# Side-chain swaps in a minibinder against a DUF3303 protein

The target is a DUF3303 domain-containing protein from Syntrophoarchaeum.

Target sequence: MRRSETLINYINGGAVKYISRRDEMLFVIEISVAPERRDEIFERVKRWEFPEEVRTLAKVVKIGENAMILIVDVPDVSTLTKLTAPFSDIATFRISPALRWEDIKALMSGYNNPKTS

Starting minibinder, 83 residues: MSKWKKLLENNKDELMKMFNEIAKKYGLSKQQKMNFIVTFVAMLKHDFSKKEAKKLLKIAVKSEFLTKEMAEGVFAMYEFVMQ

Predicted starting complex, target first:
Amino acid sequence: MRRSETLINYINGGAVKYISRRDEMLFVIEISVAPERRDEIFERVKRWEFPEEVRTLAKVVKIGENAMILIVDVPDVSTLTKLTAPFSDIATFRISPALRWEDIKALMSGYNNPKTS
Amino acid sequence: MSKWKKLLENNKDELMKMFNEIAKKYGLSKQQKMNFIVTFVAMLKHDFSKKEAKKLLKIAVKSEFLTKEMAEGVFAMYEFVMQ
């Protein structure tokens, strides 16, 4: 059966998506803006070019809190500055490293002790 | 098995000892313990340089994901593994 070998080669040839999947570096970013600056940040976002190296897995707005949550995959920690610097004067950023549940689950199943890690 | 998982498994006993000592010393809550572990594993998974690790830890402290003391502990454990 040759389908698995052909798929593996094609997946490697489609490198950007599948290399990102294997090497993804995840962050949860909460962006908060004062109500009086909301119009300004919307106008700035319209003119801002989102960094092409950032893959957005989720983008949601917390209704009633003037806050946005992003889950992003970035190639390095320095890329986070490209997301924050254009808005650092009007927005507050809370950035948390994140792992997929599968990685957490694998860690938990590797231990006989009830402790986390 | 991936490189970071092998590294974690090969150093499991000492890493657990270091983590438990840090958690006891600073009285880490259950949430703080999880935040600590997520940060450490993220650095290990992505093979961070010392420079990258310091950048992440500064961001994590600024975001109140870690305390300064927790960040120092994460860095110490990371240096141990990556020496």

Every structure and every change in binding below is a computed prediction rather than a measurement.

## Leu56→Asn

The Leu56→Asn mutant is predicted to bind far less tightly than the starting design. Leu56, in the binder's third helix, rests against target Phe27; with Asn there, the binder has no reliable placement on the target. A polar amide is probably a poor substitute for hydrocarbon beside that ring. The starting design remains the incumbent, the best design so far and the base for the next swap.

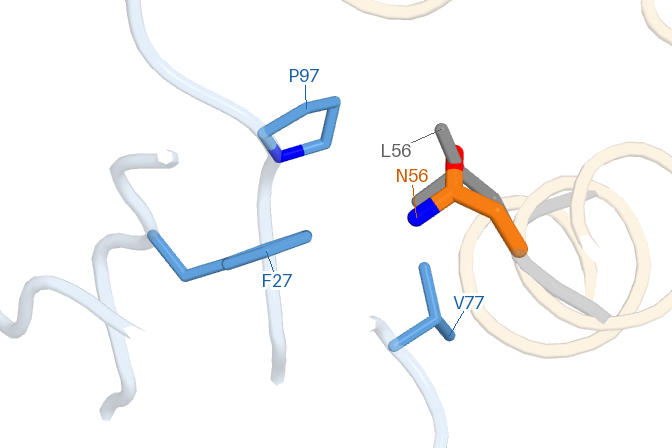
Leu56→Asn overlaid on the earlier pose, with the old side chain in gray, the new one in orange, and target Phe27, Val77 and Pro97 in blue. Throughout, dashed lines are the polar contacts of just the one model drawn; the text counts only contacts that most of the models share.

## Val38→Tyr

Against the target, Val38→Tyr makes for a far worse predicted binder. Val38, in the binder's second helix, sits against target Ala98 and Leu99, and the mutant yields no trustworthy complex. The likely trouble is size, since Tyr brings a long, rigid ring to a spot occupied by a compact side chain. Val38 stays.

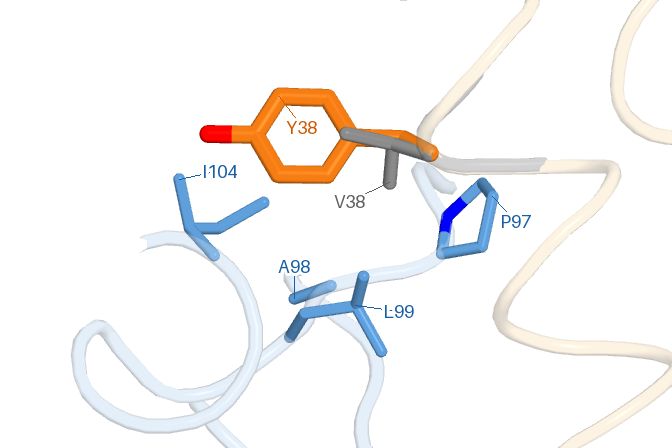
Val38→Tyr overlaid on the earlier pose, beside target Pro97, Ala98, Leu99 and Ile104.

## Val38→Leu

Val38→Leu registers as a large predicted regression from the incumbent. Leu keeps the hydrocarbon character that Val offers target Ala98 and Leu99, yet the binder's placement again becomes uncertain. Taken with the Tyr result, this suggests a snug site where even an extra carbon and different branching are hard to accommodate. The swap is dropped.

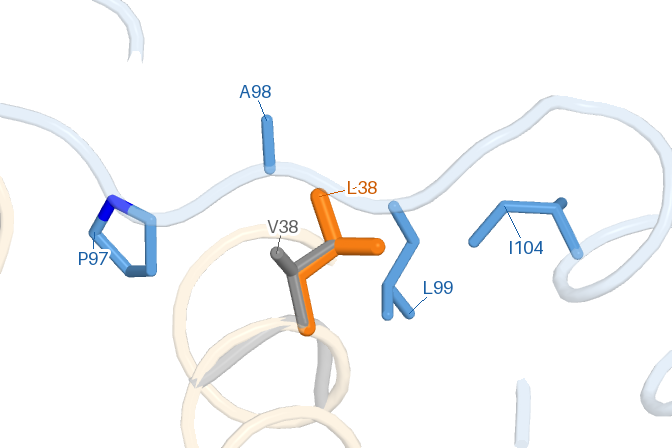
Val38→Leu superimposed on the earlier pose, with target Pro97, Ala98, Leu99 and Ile104.

## Phe65→Tyr

Set against the incumbent, Phe65→Tyr shows superior predicted binding. This binder loop residue lies against target Ser96 and Pro97 with either ring. Elsewhere, binder Met34 gains contact with target Met108, while binder Val38 loses target Ala98.

Tyr preserves a flat aromatic face, generally a good partner for proline. No hydrogen bond to the target appears for its hydroxyl, so the local contacts do not explain the gain. The Tyr65 mutant becomes the incumbent.

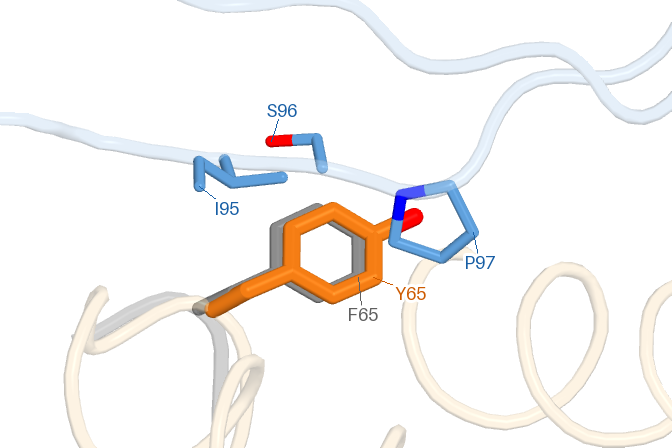
Phe65→Tyr beside target Ile95, Ser96 and Pro97.

## Tyr65→His

The Tyr65→His mutant is expected to bind less tightly than the incumbent. His still touches target Ser96 and Pro97 and adds a hydrogen bond to Ser96, while binder Val38 loses a contact it has with target Pro97 in the incumbent. The new bond apparently does not make up for a smaller, more polar ring. Tyr65 is kept.

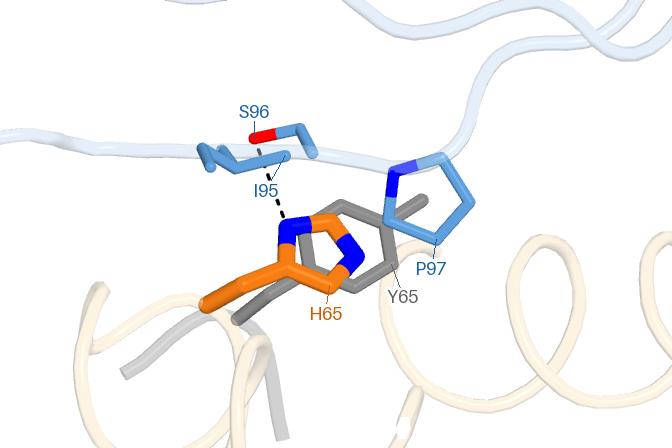
Tyr65→His with target Ile95, Ser96 and Pro97.

## Lys55→Gln

Lys55→Gln makes for an essentially unchanged binder in the prediction. In the binder's third helix, Lys55 leans on target Val77 and hydrogen-bonds to target Ser78. Gln keeps the Val77 contact but gives up the bond, which suggests that neither the bond nor the positive charge contributes much. The incumbent retains Lys55.

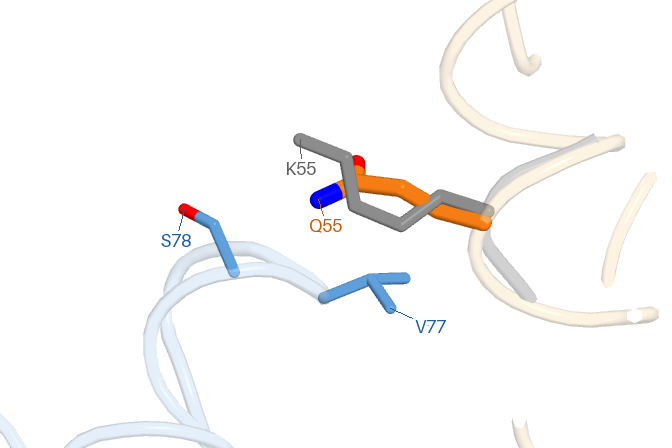
Lys55→Gln next to target Val77 and Ser78.

## Tyr65→Arg

For Tyr65→Arg, the computed result is a steep regression from the incumbent. Where Tyr lies against target Ser96 and Pro97, the Arg mutant has no dependable bound arrangement from which to read contacts. A flexible, charged side chain probably cannot stand in for the aromatic ring on this surface. Tyr65 stays.

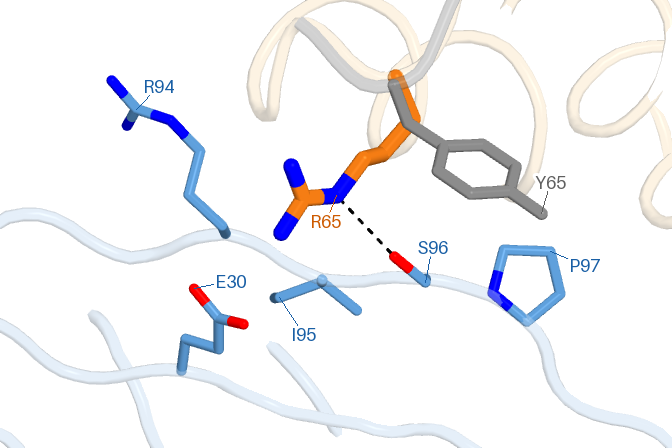
Tyr65→Arg among target Glu30, Arg94, Ile95, Ser96 and Pro97.

## Ile37→Phe

Compared with the incumbent, Ile37→Phe has inferior modelled binding. Ile37, in the binder's second helix, touches target Leu107, as does Phe in its place, and binder Trp4 gains contact with Leu107 too. These contacts offer no clear reason for the decline, but they show that added hydrophobic contact need not improve a design. Ile37 is retained.

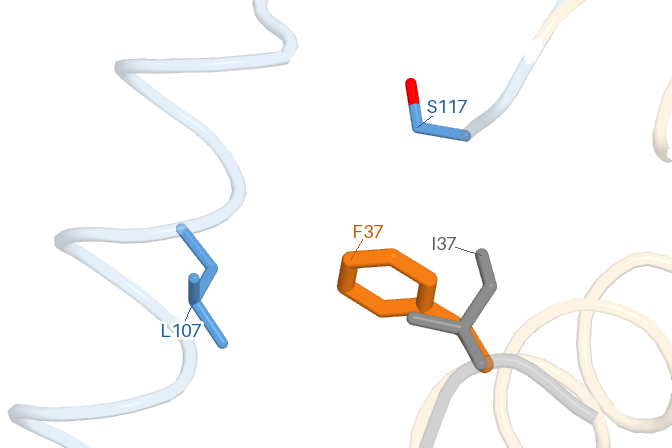
Ile37→Phe with target Leu107 and Ser117.

## Glu52→Leu

The Glu52→Leu mutant is predicted to bind much less tightly than the incumbent. Glu52, in the binder's third helix, only grazes target Asp76 and Val77, yet replacing it leaves the binding arrangement unresolved. Such slight contact does not account for so large an effect. Glu may support the binder's own fold or keep an exposed patch polar, though both ideas are conjecture. Glu52 stays.

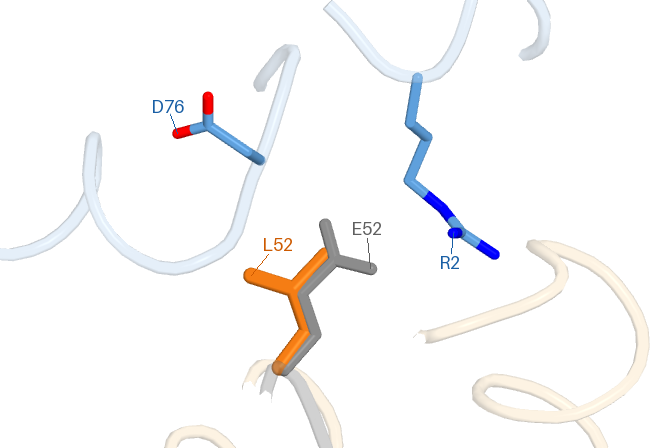
Glu52→Leu overlaid on the earlier pose, near target Arg2 and Asp76.

## Leu56→Glu

Against the target, Leu56→Glu gives a far worse predicted binder. In the incumbent, Leu56 nestles against target Phe27 and Val77; with Glu, no convincing complex emerges. Burying a carboxylate among nonpolar groups is costly, and together with the Asn result this points to a need for a hydrophobic side chain here. Leu56 is kept.

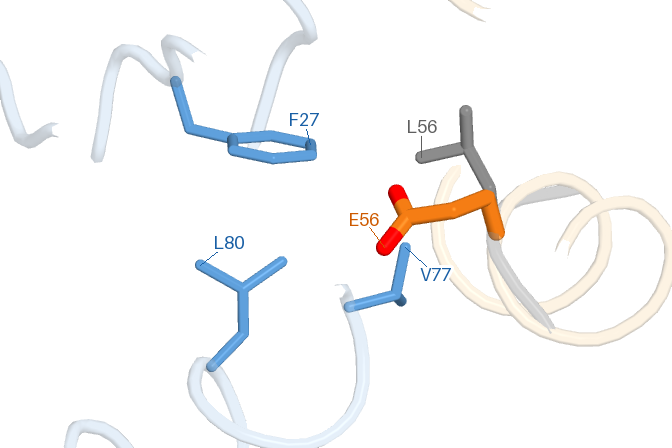
Leu56→Glu superimposed on the earlier pose, with target Phe27, Val77 and Leu80.

## Ala42→Phe

Ala42→Phe registers as a large predicted improvement on the incumbent. Ala42, in the binder's second helix, scarcely reaches target Pro97 and Leu99. Phe presses against both and extends to target Met25, Phe27 and Ala98. The ring seems to fill a hydrophobic hollow that a methyl group leaves mostly empty.

The binder shifts on the target, and its His46 loses a hydrogen bond to the backbone of target Glu24, while its Leu56 parts from target Val77. The new nonpolar packing presumably outweighs those losses. The incumbent now carries Ala42→Phe/Phe65→Tyr.

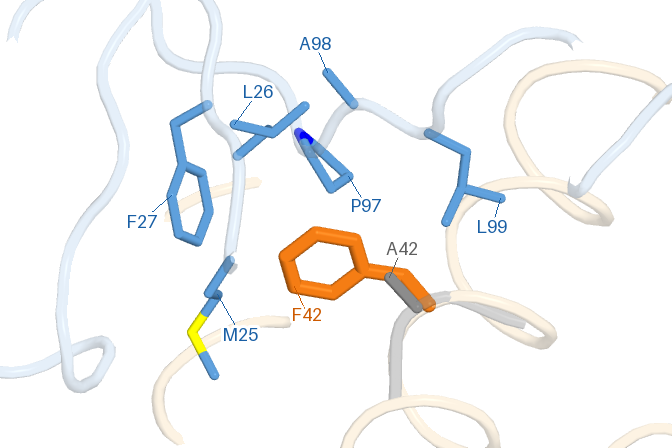
Ala42→Phe among target Met25, Leu26, Phe27, Pro97, Ala98 and Leu99.

## Phe48→Trp

Set against the incumbent, Phe48→Trp shows far inferior predicted binding. Either ring at this binder loop position contacts target Met25 and Val77, but in the mutant, binder Met16 loses touch with target Tyr111. The bulkier indole may disturb how the binder sits, although the contacts leave the size of the drop unexplained. Phe48 stays.

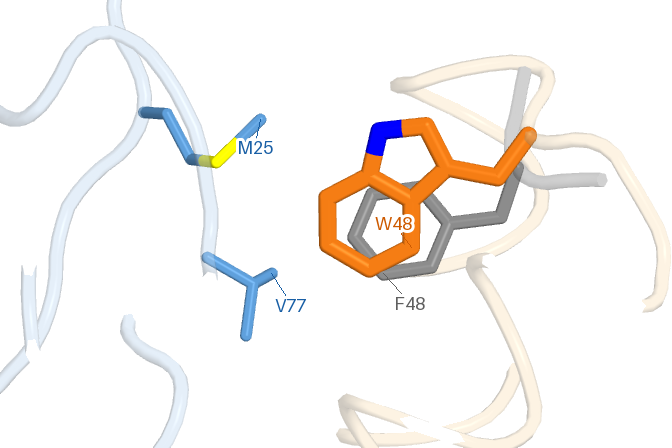
Phe48→Trp beside target Met25 and Val77.

## Glu64→Lys

The Glu64→Lys mutant is expected to bind about as tightly as the incumbent. Glu64, in a binder loop, forms a salt bridge with target Arg94. Lys instead puts a positive charge near that arginine, and binder Val38 loses contact with target Pro97. Tolerance of a full charge reversal suggests that the bridge adds little, perhaps because water screens the charges. The incumbent keeps Glu64.

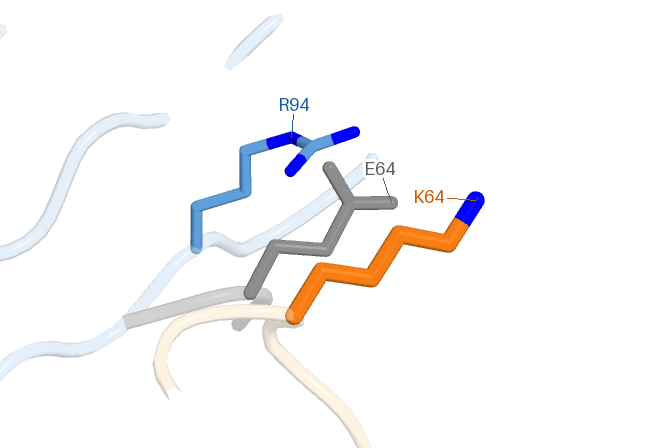
Glu64→Lys next to target Arg94.

## Val41→Asp

Val41→Asp makes for a much worse binder in the prediction. From the binder's second helix, Val41 meets target Leu99 and Leu107, whereas Asp reaches only Leu107. Binder Val38 also loses target Pro97, while binder His46 regains its hydrogen bond to the backbone of target Glu24. That bond probably cannot repay the cost of setting a charge against a leucine surface. Val41 is retained.

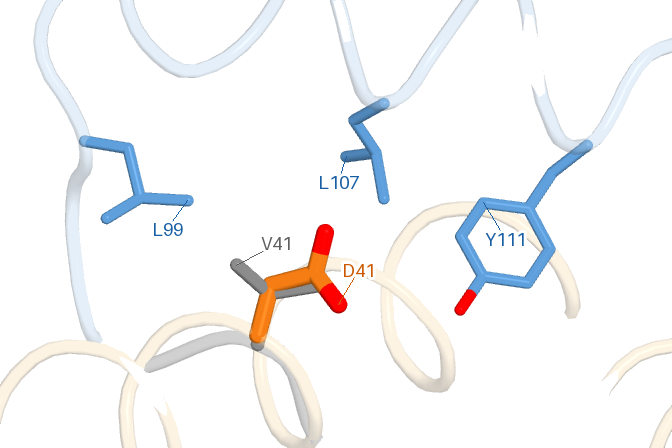
Val41→Asp with target Leu99, Leu107 and Tyr111.

## Met16→Val

For Met16→Val, computed binding shows no real change from the incumbent. Met16, in the binder's first helix, lies against target Tyr111. With Val, the binder repositions, and both Val16 and binder Phe19 meet target Lys115. This region appears able to trade one set of contacts for another at little cost. Met16 stays.

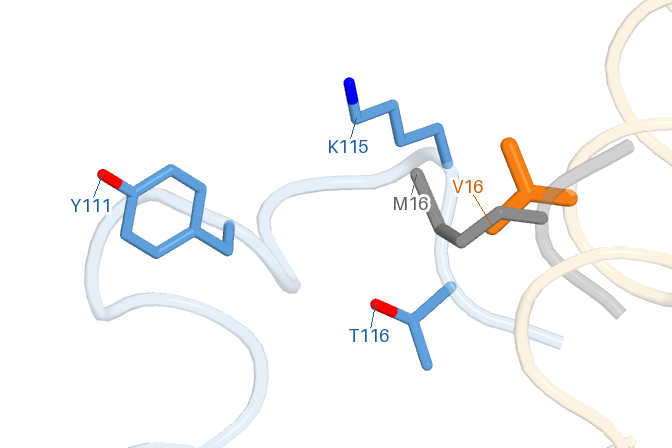
Met16→Val near target Tyr111, Lys115 and Thr116.

## Tyr65→Thr

Compared with the incumbent, Tyr65→Thr has far inferior modelled binding. Tyr covers target Ser96 and Pro97, while Thr merely brushes target Ile95 and Ser96. Binder Val38 also loses target Pro97, but the same loss accompanies the neutral Glu64→Lys swap. The likelier cause is that Thr is too short to replace the ring. Tyr65 is kept.

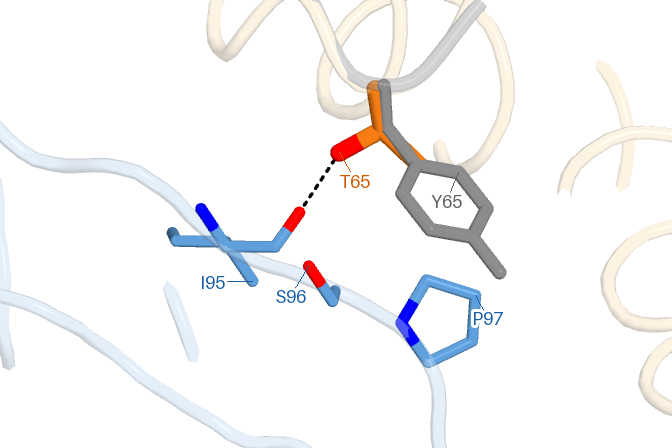
Tyr65→Thr beside target Ile95, Ser96 and Pro97.

## Tyr65→Leu

The Tyr65→Leu mutant is predicted to bind less tightly than the incumbent. Leu holds on to target Pro97 but not Ser96, the binder shifts, and its Val38 comes away from Pro97. Leu and His both keep position 65 on the proline and both cost less than Thr or Arg, suggesting that uncharged bulk partly substitutes for the broad Tyr ring. The swap is dropped.

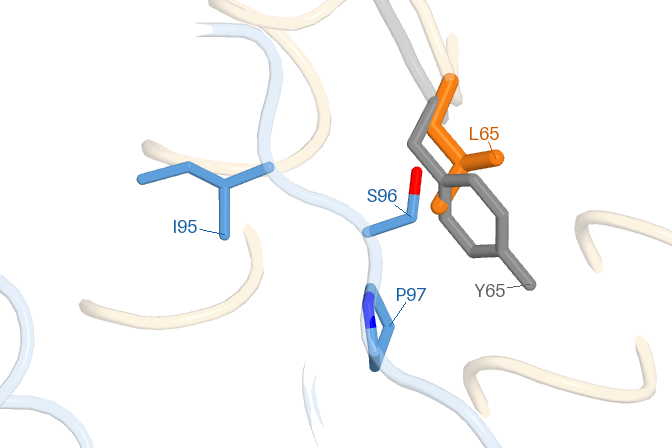
Tyr65→Leu with target Ile95, Ser96 and Pro97.

## Ala42→Phe/Phe65→Tyr

The best design overall carries Ala42→Phe/Phe65→Tyr. It is predicted to bind far better than the starting design, and its interface is modelled with confidence.

Final sequence: MSKWKKLLENNKDELMKMFNEIAKKYGLSKQQKMNFIVTFVFMLKHDFSKKEAKKLLKIAVKSEYLTKEMAEGVFAMYEFVMQ

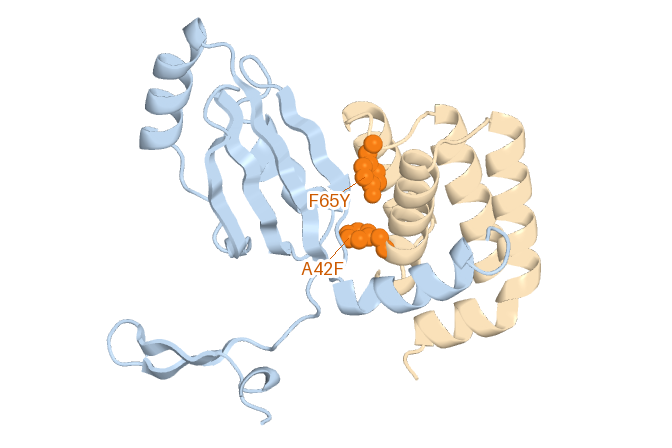
The whole final complex, with the target in pale blue, the binder in pale orange and the Ala42→Phe/Phe65→Tyr side chains as orange spheres.

## What the target wants from a binder

The predictions favor well-fitted nonpolar packing across target Met25, Phe27 and Pro97 through Leu99. The largest gain comes from Phe at binder position 42, which spans that patch. At binder position 65 they favor a six-membered aromatic ring against target Ser96 and Pro97, with Tyr ahead of Phe. His and Leu fall short of Tyr, and Thr and Arg fall far short.

Around these anchors, the predictions favor keeping the binder's compact Val38 against target Pro97 and Leu99, its Val41 against target Leu99 and Leu107, its Phe48 against target Met25 and Val77, and its Leu56 against target Phe27. On the binder, they argue against a negative charge at 41, a polar or charged side chain at 56, and extra bulk at 37, 38 or 48. Binder Glu52 is also strongly preferred over Leu, for reasons the contacts do not reveal.

Binder positions 16, 55 and 64 each tolerate the one swap tried, even when a hydrogen bond or salt bridge disappears. Predicted binding appears to depend much more on the size and shape of the hydrophobic and aromatic side chains than on those polar links.